User: Which surface of the target does this minibinder cover? The target is the Pa-i galactophilic lectin-like protein from Actinomycetes, possibly one domain of it, and the binder has 79 residues.

Target sequence: MGGPIVVTVPATAGDGVKTGVTVQSGDVFTVSGSGSAGFGGTRMTYPDGTTYTDGRYSGAYVPAGLALDGVPAGMLIARIGSGPWLAVGSRQTFQAHQTGEVTVAYNDKPSAYRDNSGEYSAMVENRGGTR

Starting binder: SPDFVHLVIQLALNLGDYKAAKRLFDKFRKLSPEKIDKMLEKVEKKFGEELFNKKNLPNPEDLSKEEKKKIVKFVLSLQ

A model of the two together, with the target as the first chain:
Amino acid sequence: MGGPIVVTVPATAGDGVKTGVTVQSGDVFTVSGSGSAGFGGTRMTYPDGTTYTDGRYSGAYVPAGLALDGVPAGMLIARIGSGPWLAVGSRQTFQAHQTGEVTVAYNDKPSAYRDNSGEYSAMVENRGGTR
Amino acid sequence: SPDFVHLVIQLALNLGDYKAAKRLFDKFRKLSPEKIDKMLEKVEKKFGEELFNKKNLPNPEDLSKEEKKKIVKFVLSLQ
């Protein structure tokens, strides 16, 4: 496959960002993220789901009803086609269980994206079907 | 340091151990920056030069699954 693709992932993008990278079932692909964003107040989030307030670590916010439940708001997440969201963090390698375009997103409640700020830079690289 | 927190959280996520990741989030929330730096010193001593070269934190991609597990488990065991 071609080289890595980099996209901007605004924290306000509730449907995420389509990367233009299509994977086929069995392909190995890597997603990574950098940058900082926010879901309210003076808090900053990072792709690994950590939150900082005024430069100090303040934990992780894990409410119910997130696009991907059970991991923090602000975590970088990804999905293939219309499949389930997957936890990326700052970097994760997946083997595709289905064929489709990779979408990346800022994890938040569907109703909460409007008030978010900032963006991540996400890199996606399809390495093909060989493990 | 912030980089240490990011590293350990990412190791737990790489393992798919979201329960451990949540415990790490909660643990780091309760610690002062000074205590987090002291924890890093303990991790450096425990895992030595093999993993913590030139004051740099290891790249998660260079760590085996077992090394990731050992680091996460050790950090969770610390005060």

Reply: The modelled site is a patch of strands and adjoining loops, with a mixture of aromatic, small and charged residues. All structures and effects on binding here are computed predictions, with no experimental measurement behind them. Each trial mutates the best design so far and is compared with it.

User: What does F25A do in the binder's second helix?

Reply: F25A is predicted to weaken binding. It cuts an aromatic side chain down to a methyl group. Neither the starting binder nor this variant can be placed reliably on the target, so contacts cannot explain the result.

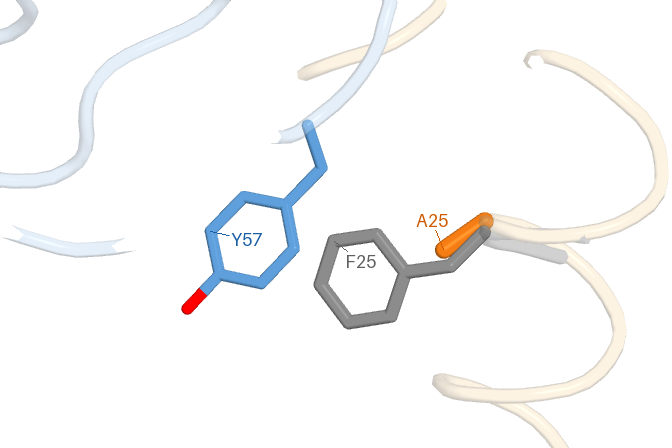
F25A is shown near target Tyr57, with the old binder laid onto the new pose, the old side chain gray, the new one orange and target residues blue. Each close-up shows one of several predicted models, with close polar atoms joined by dashes; the text goes by what most predictions agree on, which may be fewer bonds.

User: And F28Y, in the same helix?

Reply: F28Y is expected to hurt. Tyrosine keeps the ring and adds a hydroxyl, but the binder's placement remains too uncertain to say what that group meets.

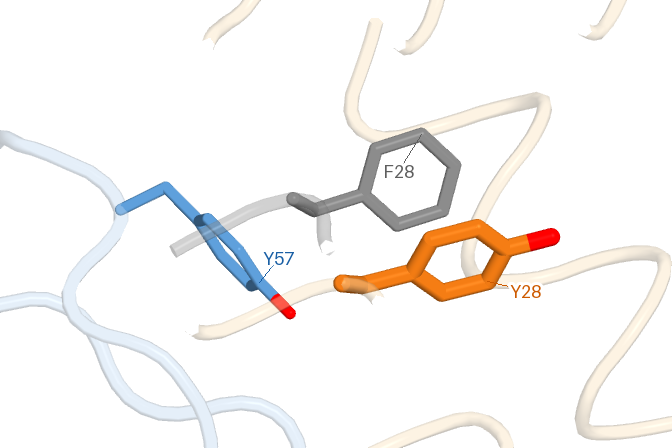
F28Y is shown with target Tyr57.

User: What about H6V in the first helix?

Reply: Weaker binding is predicted for H6V. A polar ring gives way to a small, branched hydrocarbon, with no dependable pose to show why that matters.

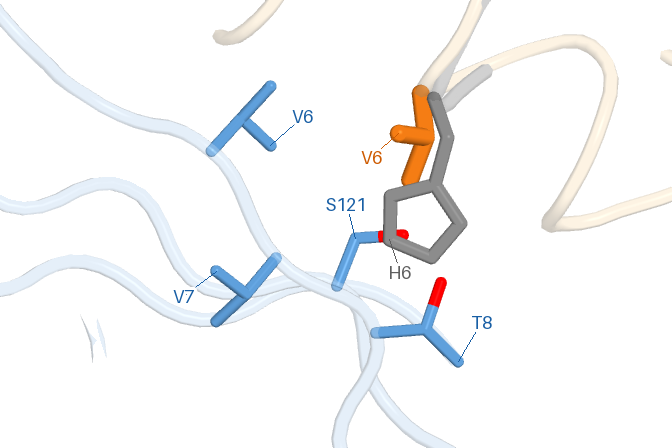
H6V appears with target Val6, Val7, Thr8 and Ser121, the old binder laid onto the new pose.

User: How does L13Y+F25P+F28V fare?

Reply: The combination is predicted to weaken binding. Proline lacks the backbone hydrogen that helps hold a helix together, so it may disturb the second helix. That is only an inference, with three mutations at once and no trustworthy contacts.

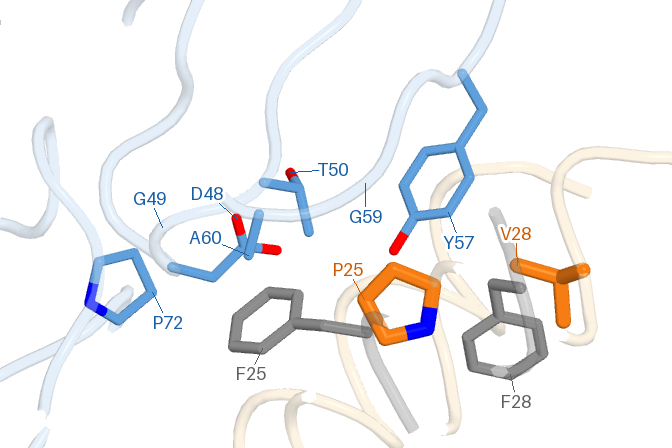
F25P and F28V are drawn with target residues including Thr50, Tyr57 and Pro72.

User: What does F28V do alone?

Reply: On its own, F28V is expected to hurt. Valine is smaller than phenylalanine and less suited to a helix, though the uncertain placement leaves the cause open.

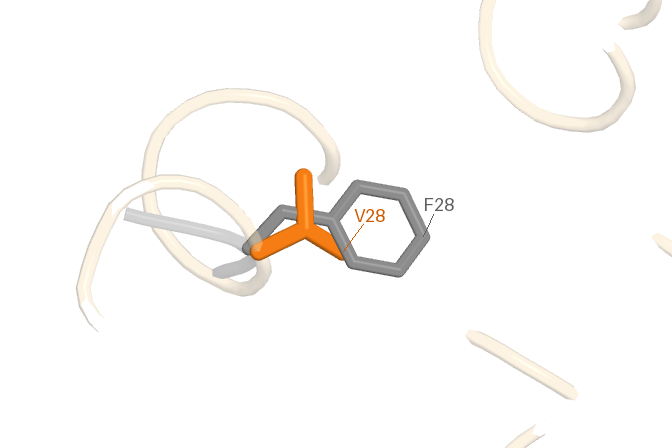
F28V is shown with the old binder laid onto the new pose and no target residue near enough to draw.

User: What about H6F+F28M+R29N?

Reply: This set is predicted to weaken binding. It makes binder position 6 nonpolar, removes the ring at 28 and takes the charge from 29. No reliable pose emerges to explain it, and the starting binder remains the best design so far.

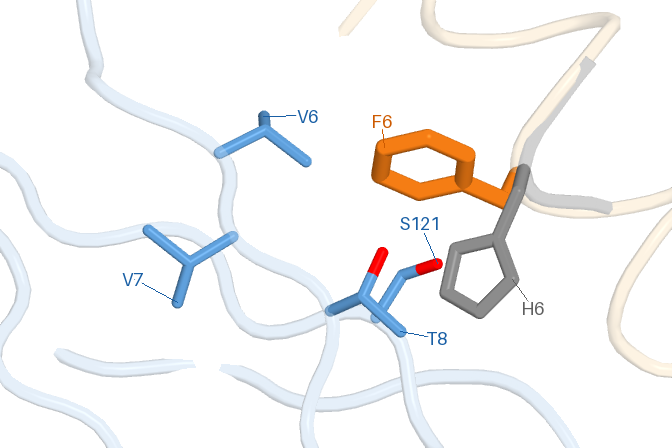
H6F appears with target Val6, Val7, Thr8 and Ser121, the old binder superimposed on the new pose.

User: What happens with E61L, in a binder loop?

Reply: E61L is expected to hurt. An acidic side chain becomes a hydrophobic one, and again the binder's position is too doubtful to assign contacts.

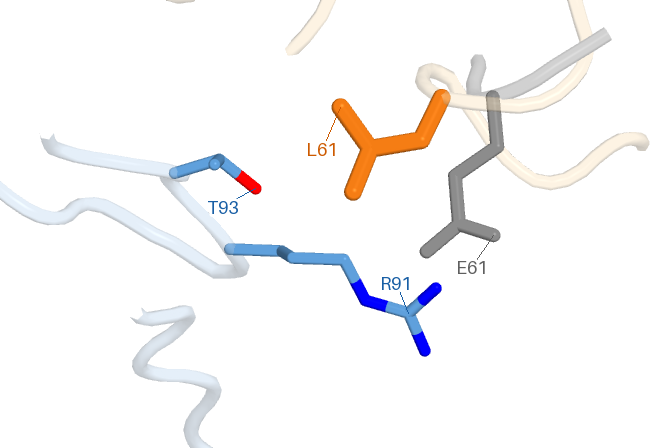
E61L is shown with target Arg91 and Thr93.

User: And E61D at the same position?

Reply: E61D is predicted to strengthen binding greatly, and this variant becomes the best design so far. The binder now takes a well-defined pose, in which its Asp61 rests against target Arg91 and forms a salt bridge with it. Leucine cannot make that pairing, but glutamate has the same charge as aspartate, so charge alone is no explanation. The shorter side chain may hold the carboxylate in a better place.

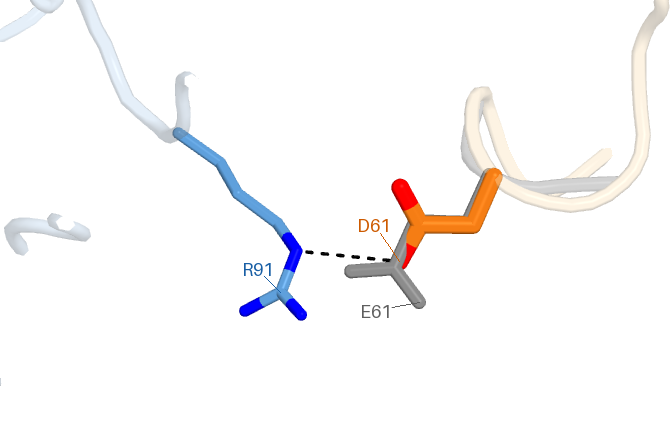
E61D is shown with target Arg91.

User: With Asp61 carried forward, what does N14Q do?

Reply: N14Q is expected to hurt badly. In the binder's first helix, Asn14 hydrogen bonds to target Gln92 and to the backbone of target Arg91. Glutamine keeps the backbone bond but loses the one to Gln92. Its extra methylene probably puts the amide out of position to serve both partners, and Asn14 stays.

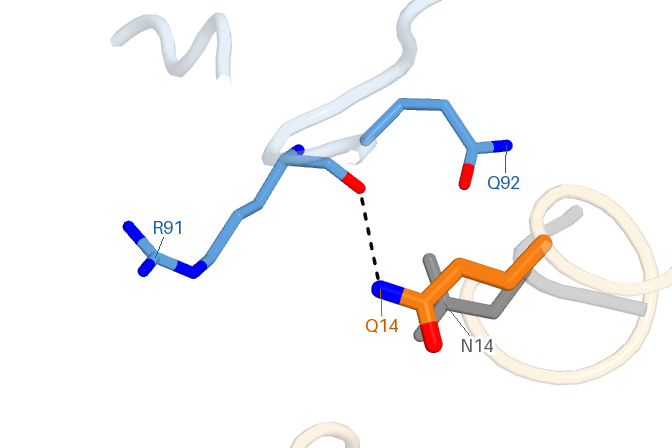
N14Q is drawn with target Arg91 and Gln92.

User: How does H6R fare?

Reply: Much weaker binding is predicted for H6R, so it is dropped. Binder His6 lies against target Tyr46 and Thr50 and hydrogen bonds to Asp48. Arginine might seem a natural partner for that aspartate, yet the variant has no reliable placement. A compact ring may fit here better than a long, flexible chain.

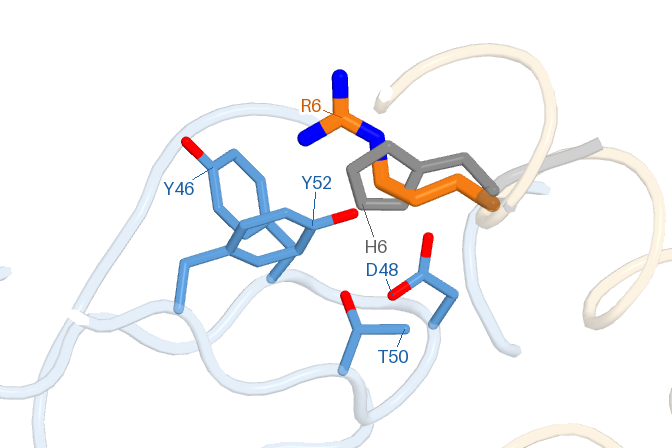
H6R is shown among target Tyr46, Asp48, Thr50 and Tyr52.

User: What about F25Q?

Reply: F25Q is predicted to weaken binding sharply. Binder Phe25 nestles against target Gly49, Thr50, Ala60 and Pro72, while its backbone hydrogen bonds to Tyr57. Glutamine bonds to Tyr57 and touches it and Ala60, but gives up Gly49, Thr50 and Pro72. Elsewhere, binder Gln10 gains a hydrogen bond to the backbone of target Val88 and contact with Gly89. These gains apparently cannot replace the ring's broad packing.

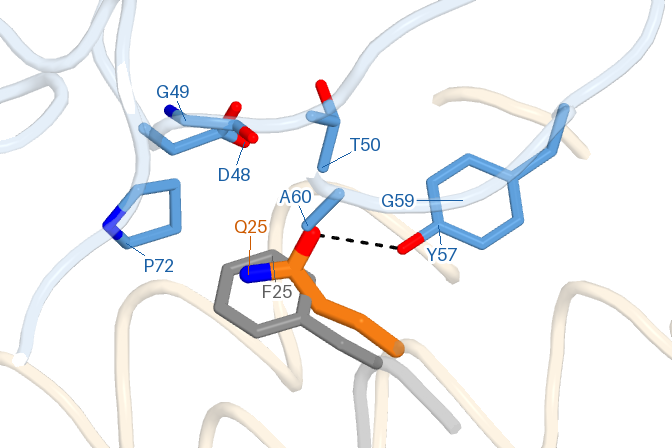
F25Q appears with target residues including Gly49, Thr50, Tyr57, Ala60 and Pro72.

User: And I9A+N14E+F25R?

Reply: Together they are expected to hurt a great deal, and the binder loses its defined pose. Its Ile9 only grazes target Asp48, Thr50 and Tyr57 before the change. Glutamate at 14 lacks asparagine's hydrogen bond donor, and arginine at 25 puts a charge in place of the packed ring. Either could matter, but their effects cannot be separated. The E61D variant remains the best design so far.

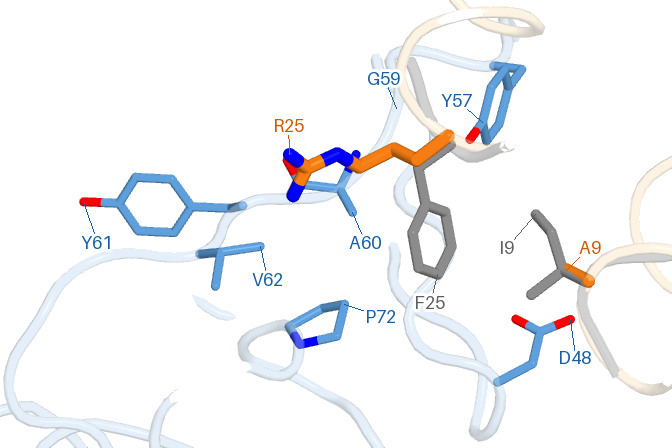
F25R and I9A are shown with target residues including Asp48, Tyr57 and Pro72, the variant laid onto the earlier design's pose.

User: What does V5I+A21L+R29E do?

Reply: This combination is predicted to strengthen binding greatly, and all three mutations are carried forward. In the binder's first helix, Val5 only brushes target Tyr57, whereas the larger Ile5 packs against it. Binder Pro2 also gains contact with target Tyr52. In the second helix, position 21 has no consistent target contact before or after, and Glu29 lies along target Tyr57, Ser58 and Gly59 just as arginine does. Closer packing of the first helix is a plausible reason, but no single mutation can take the credit.

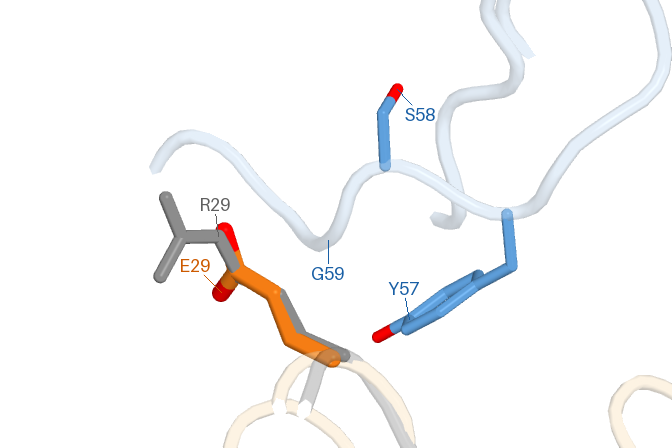
R29E is drawn with target Tyr57, Ser58 and Gly59.

User: What does H6R do in this new background?

Reply: Here H6R is expected to hurt severely. Binder His6 now sits against target Tyr46 and Tyr52 while hydrogen bonding to Asp48. Arginine touches Tyr46 and Asp48 but loses the hydrogen bond and the Tyr52 contact. Binder Ile9 and Leu13 also lose their packing against Asp48, which suggests that the disturbance spreads along the helix.

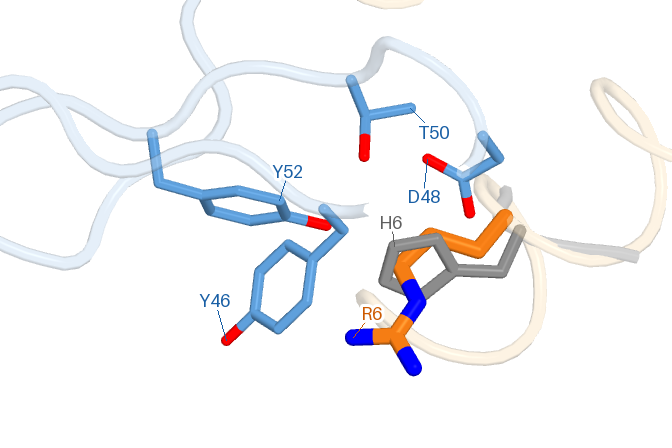
H6R appears with target Tyr46, Asp48, Thr50 and Tyr52.

User: And as part of P2E+H6R+V43A?

Reply: That set is predicted to weaken binding greatly and is not kept. Binder Glu2 touches target Tyr52 as proline does, and position 43, in the third helix, makes no lasting target contact either way. Arg6 keeps target Tyr46 and forms a salt bridge with Asp48, but loses Tyr52, while binder Ile9 loses contact with Asp48. The salt bridge seems not to repay the lost packing, though the other mutations may contribute.

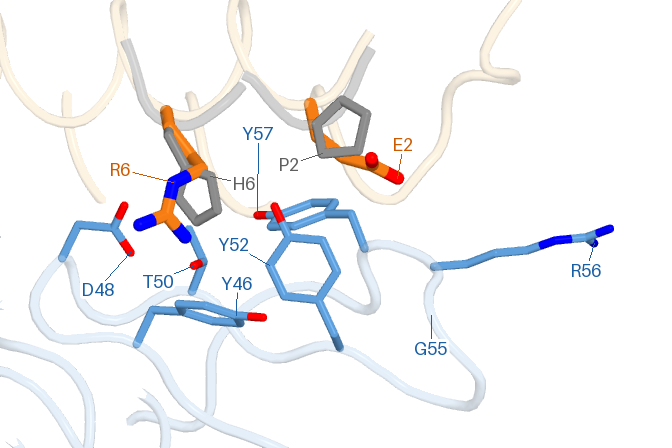
H6R and P2E are shown with target residues including Tyr46, Asp48, Tyr52 and Tyr57.

User: What about F25Y?

Reply: F25Y is expected to help, and it joins the best design so far. Binder Tyr25 preserves the ring's contacts with target Gly49, Thr50, Ala60 and Pro72, along with its own backbone bond to Tyr57. It adds a hydrogen bond to the backbone of target Asp48, presumably through the hydroxyl. Unlike glutamine, it supplies a polar group without sacrificing packing, which likely explains the gain.

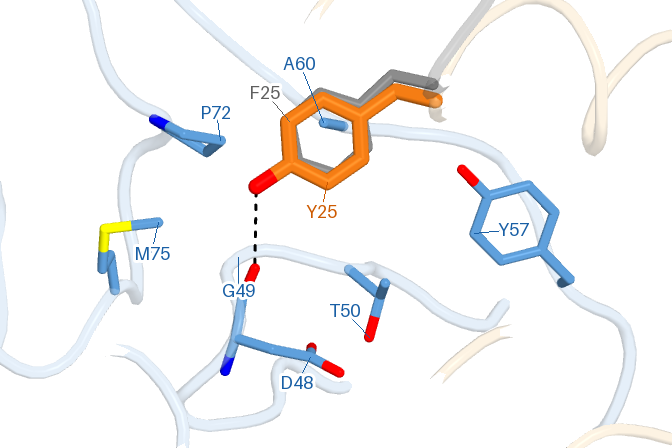
F25Y is drawn with target Asp48, Gly49, Thr50, Tyr57, Ala60, Pro72 and Met75.

User: How does L24K+Y25M+F28Y fare?

Reply: Far weaker binding is predicted, and the variant cannot be placed with confidence. Beforehand, binder Leu24 only skims target Tyr57, while Phe28 packs against it. Methionine at 25 removes both the ring and the hydroxyl, making it a reasonable suspect, but the new charge at 24 and hydroxyl at 28 may also cost something. None is kept.

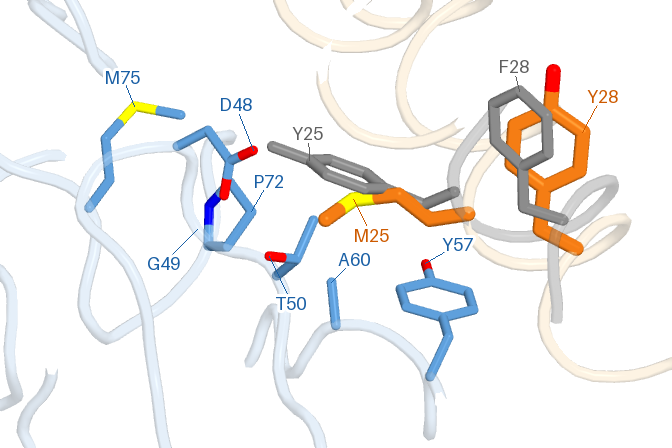
Y25M and F28Y appear with target residues including Asp48, Thr50, Tyr57 and Pro72.

User: What does H6R do with Tyr25 present?

Reply: H6R is predicted to weaken binding, though by less than in its earlier trials. Binder His6 packs against target Tyr46 and Tyr52 and hydrogen bonds to both Asp48 and Tyr52. Arginine retains Tyr46 and makes a salt bridge with Asp48, but lets go of Tyr52, and binder Gln10 loses a hydrogen bond to target Ser90. Histidine stays, apparently better at combining aromatic packing with polar bonding.

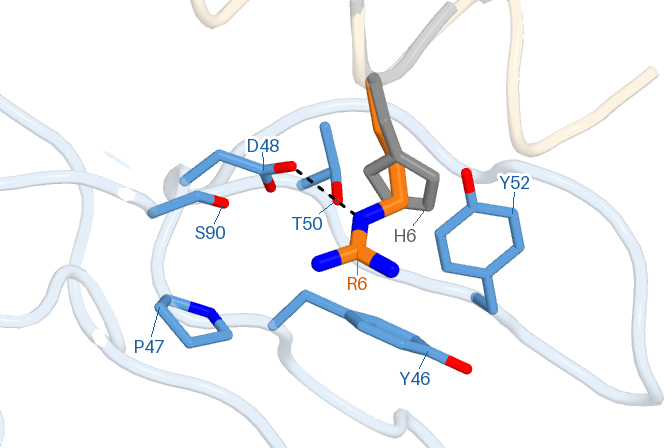
H6R is shown with target Tyr46, Pro47, Asp48, Thr50, Tyr52 and Ser90.

User: Which design comes out best overall?

Reply: It is the starting binder with V5I+A21L+F25Y+R29E+E61D, which has a confidently modelled interface and is predicted to bind far more strongly than the start.

Final binder: SPDFIHLVIQLALNLGDYKALKRLYDKFEKLSPEKIDKMLEKVEKKFGEELFNKKNLPNPDDLSKEEKKKIVKFVLSLQ

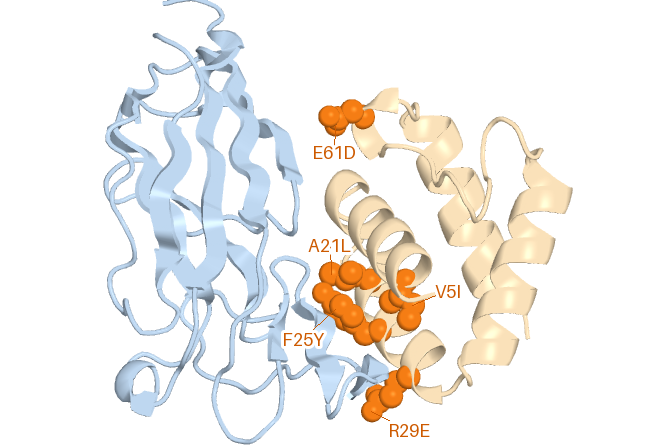
The whole final complex is shown with the target pale blue, the binder pale orange and the side chains that differ from the start as orange spheres.

User: So what does this target want from a binder?

Reply: The predictions favor an aromatic ring at binder position 25 over target Gly49, Thr50, Ala60 and Pro72, preferably tyrosine, which also reaches the Asp48 backbone. They favor compact polar side chains at three other binder positions: histidine at 6 for target Tyr46, Asp48 and Tyr52, asparagine at 14 for the Arg91 backbone and Gln92, and aspartate at 61 for the charge of Arg91.

Other modelled contacts are less well isolated by the trials. Binder Ile5, Phe28 and Glu29 pack around target Tyr57, and binder Pro2 meets Tyr52. The binder's hydrophobic Ile9 and Leu13 together cover target Asp48, Thr50 and Met75, while its Gln10 hydrogen bonds to target Ser90 and the Arg91 backbone.

The predictions argue against arginine at 6, losing the ring at 25, and lengthening the side chains at 14 or 61. On this surface, they favor new polar bonds that leave the existing packing intact.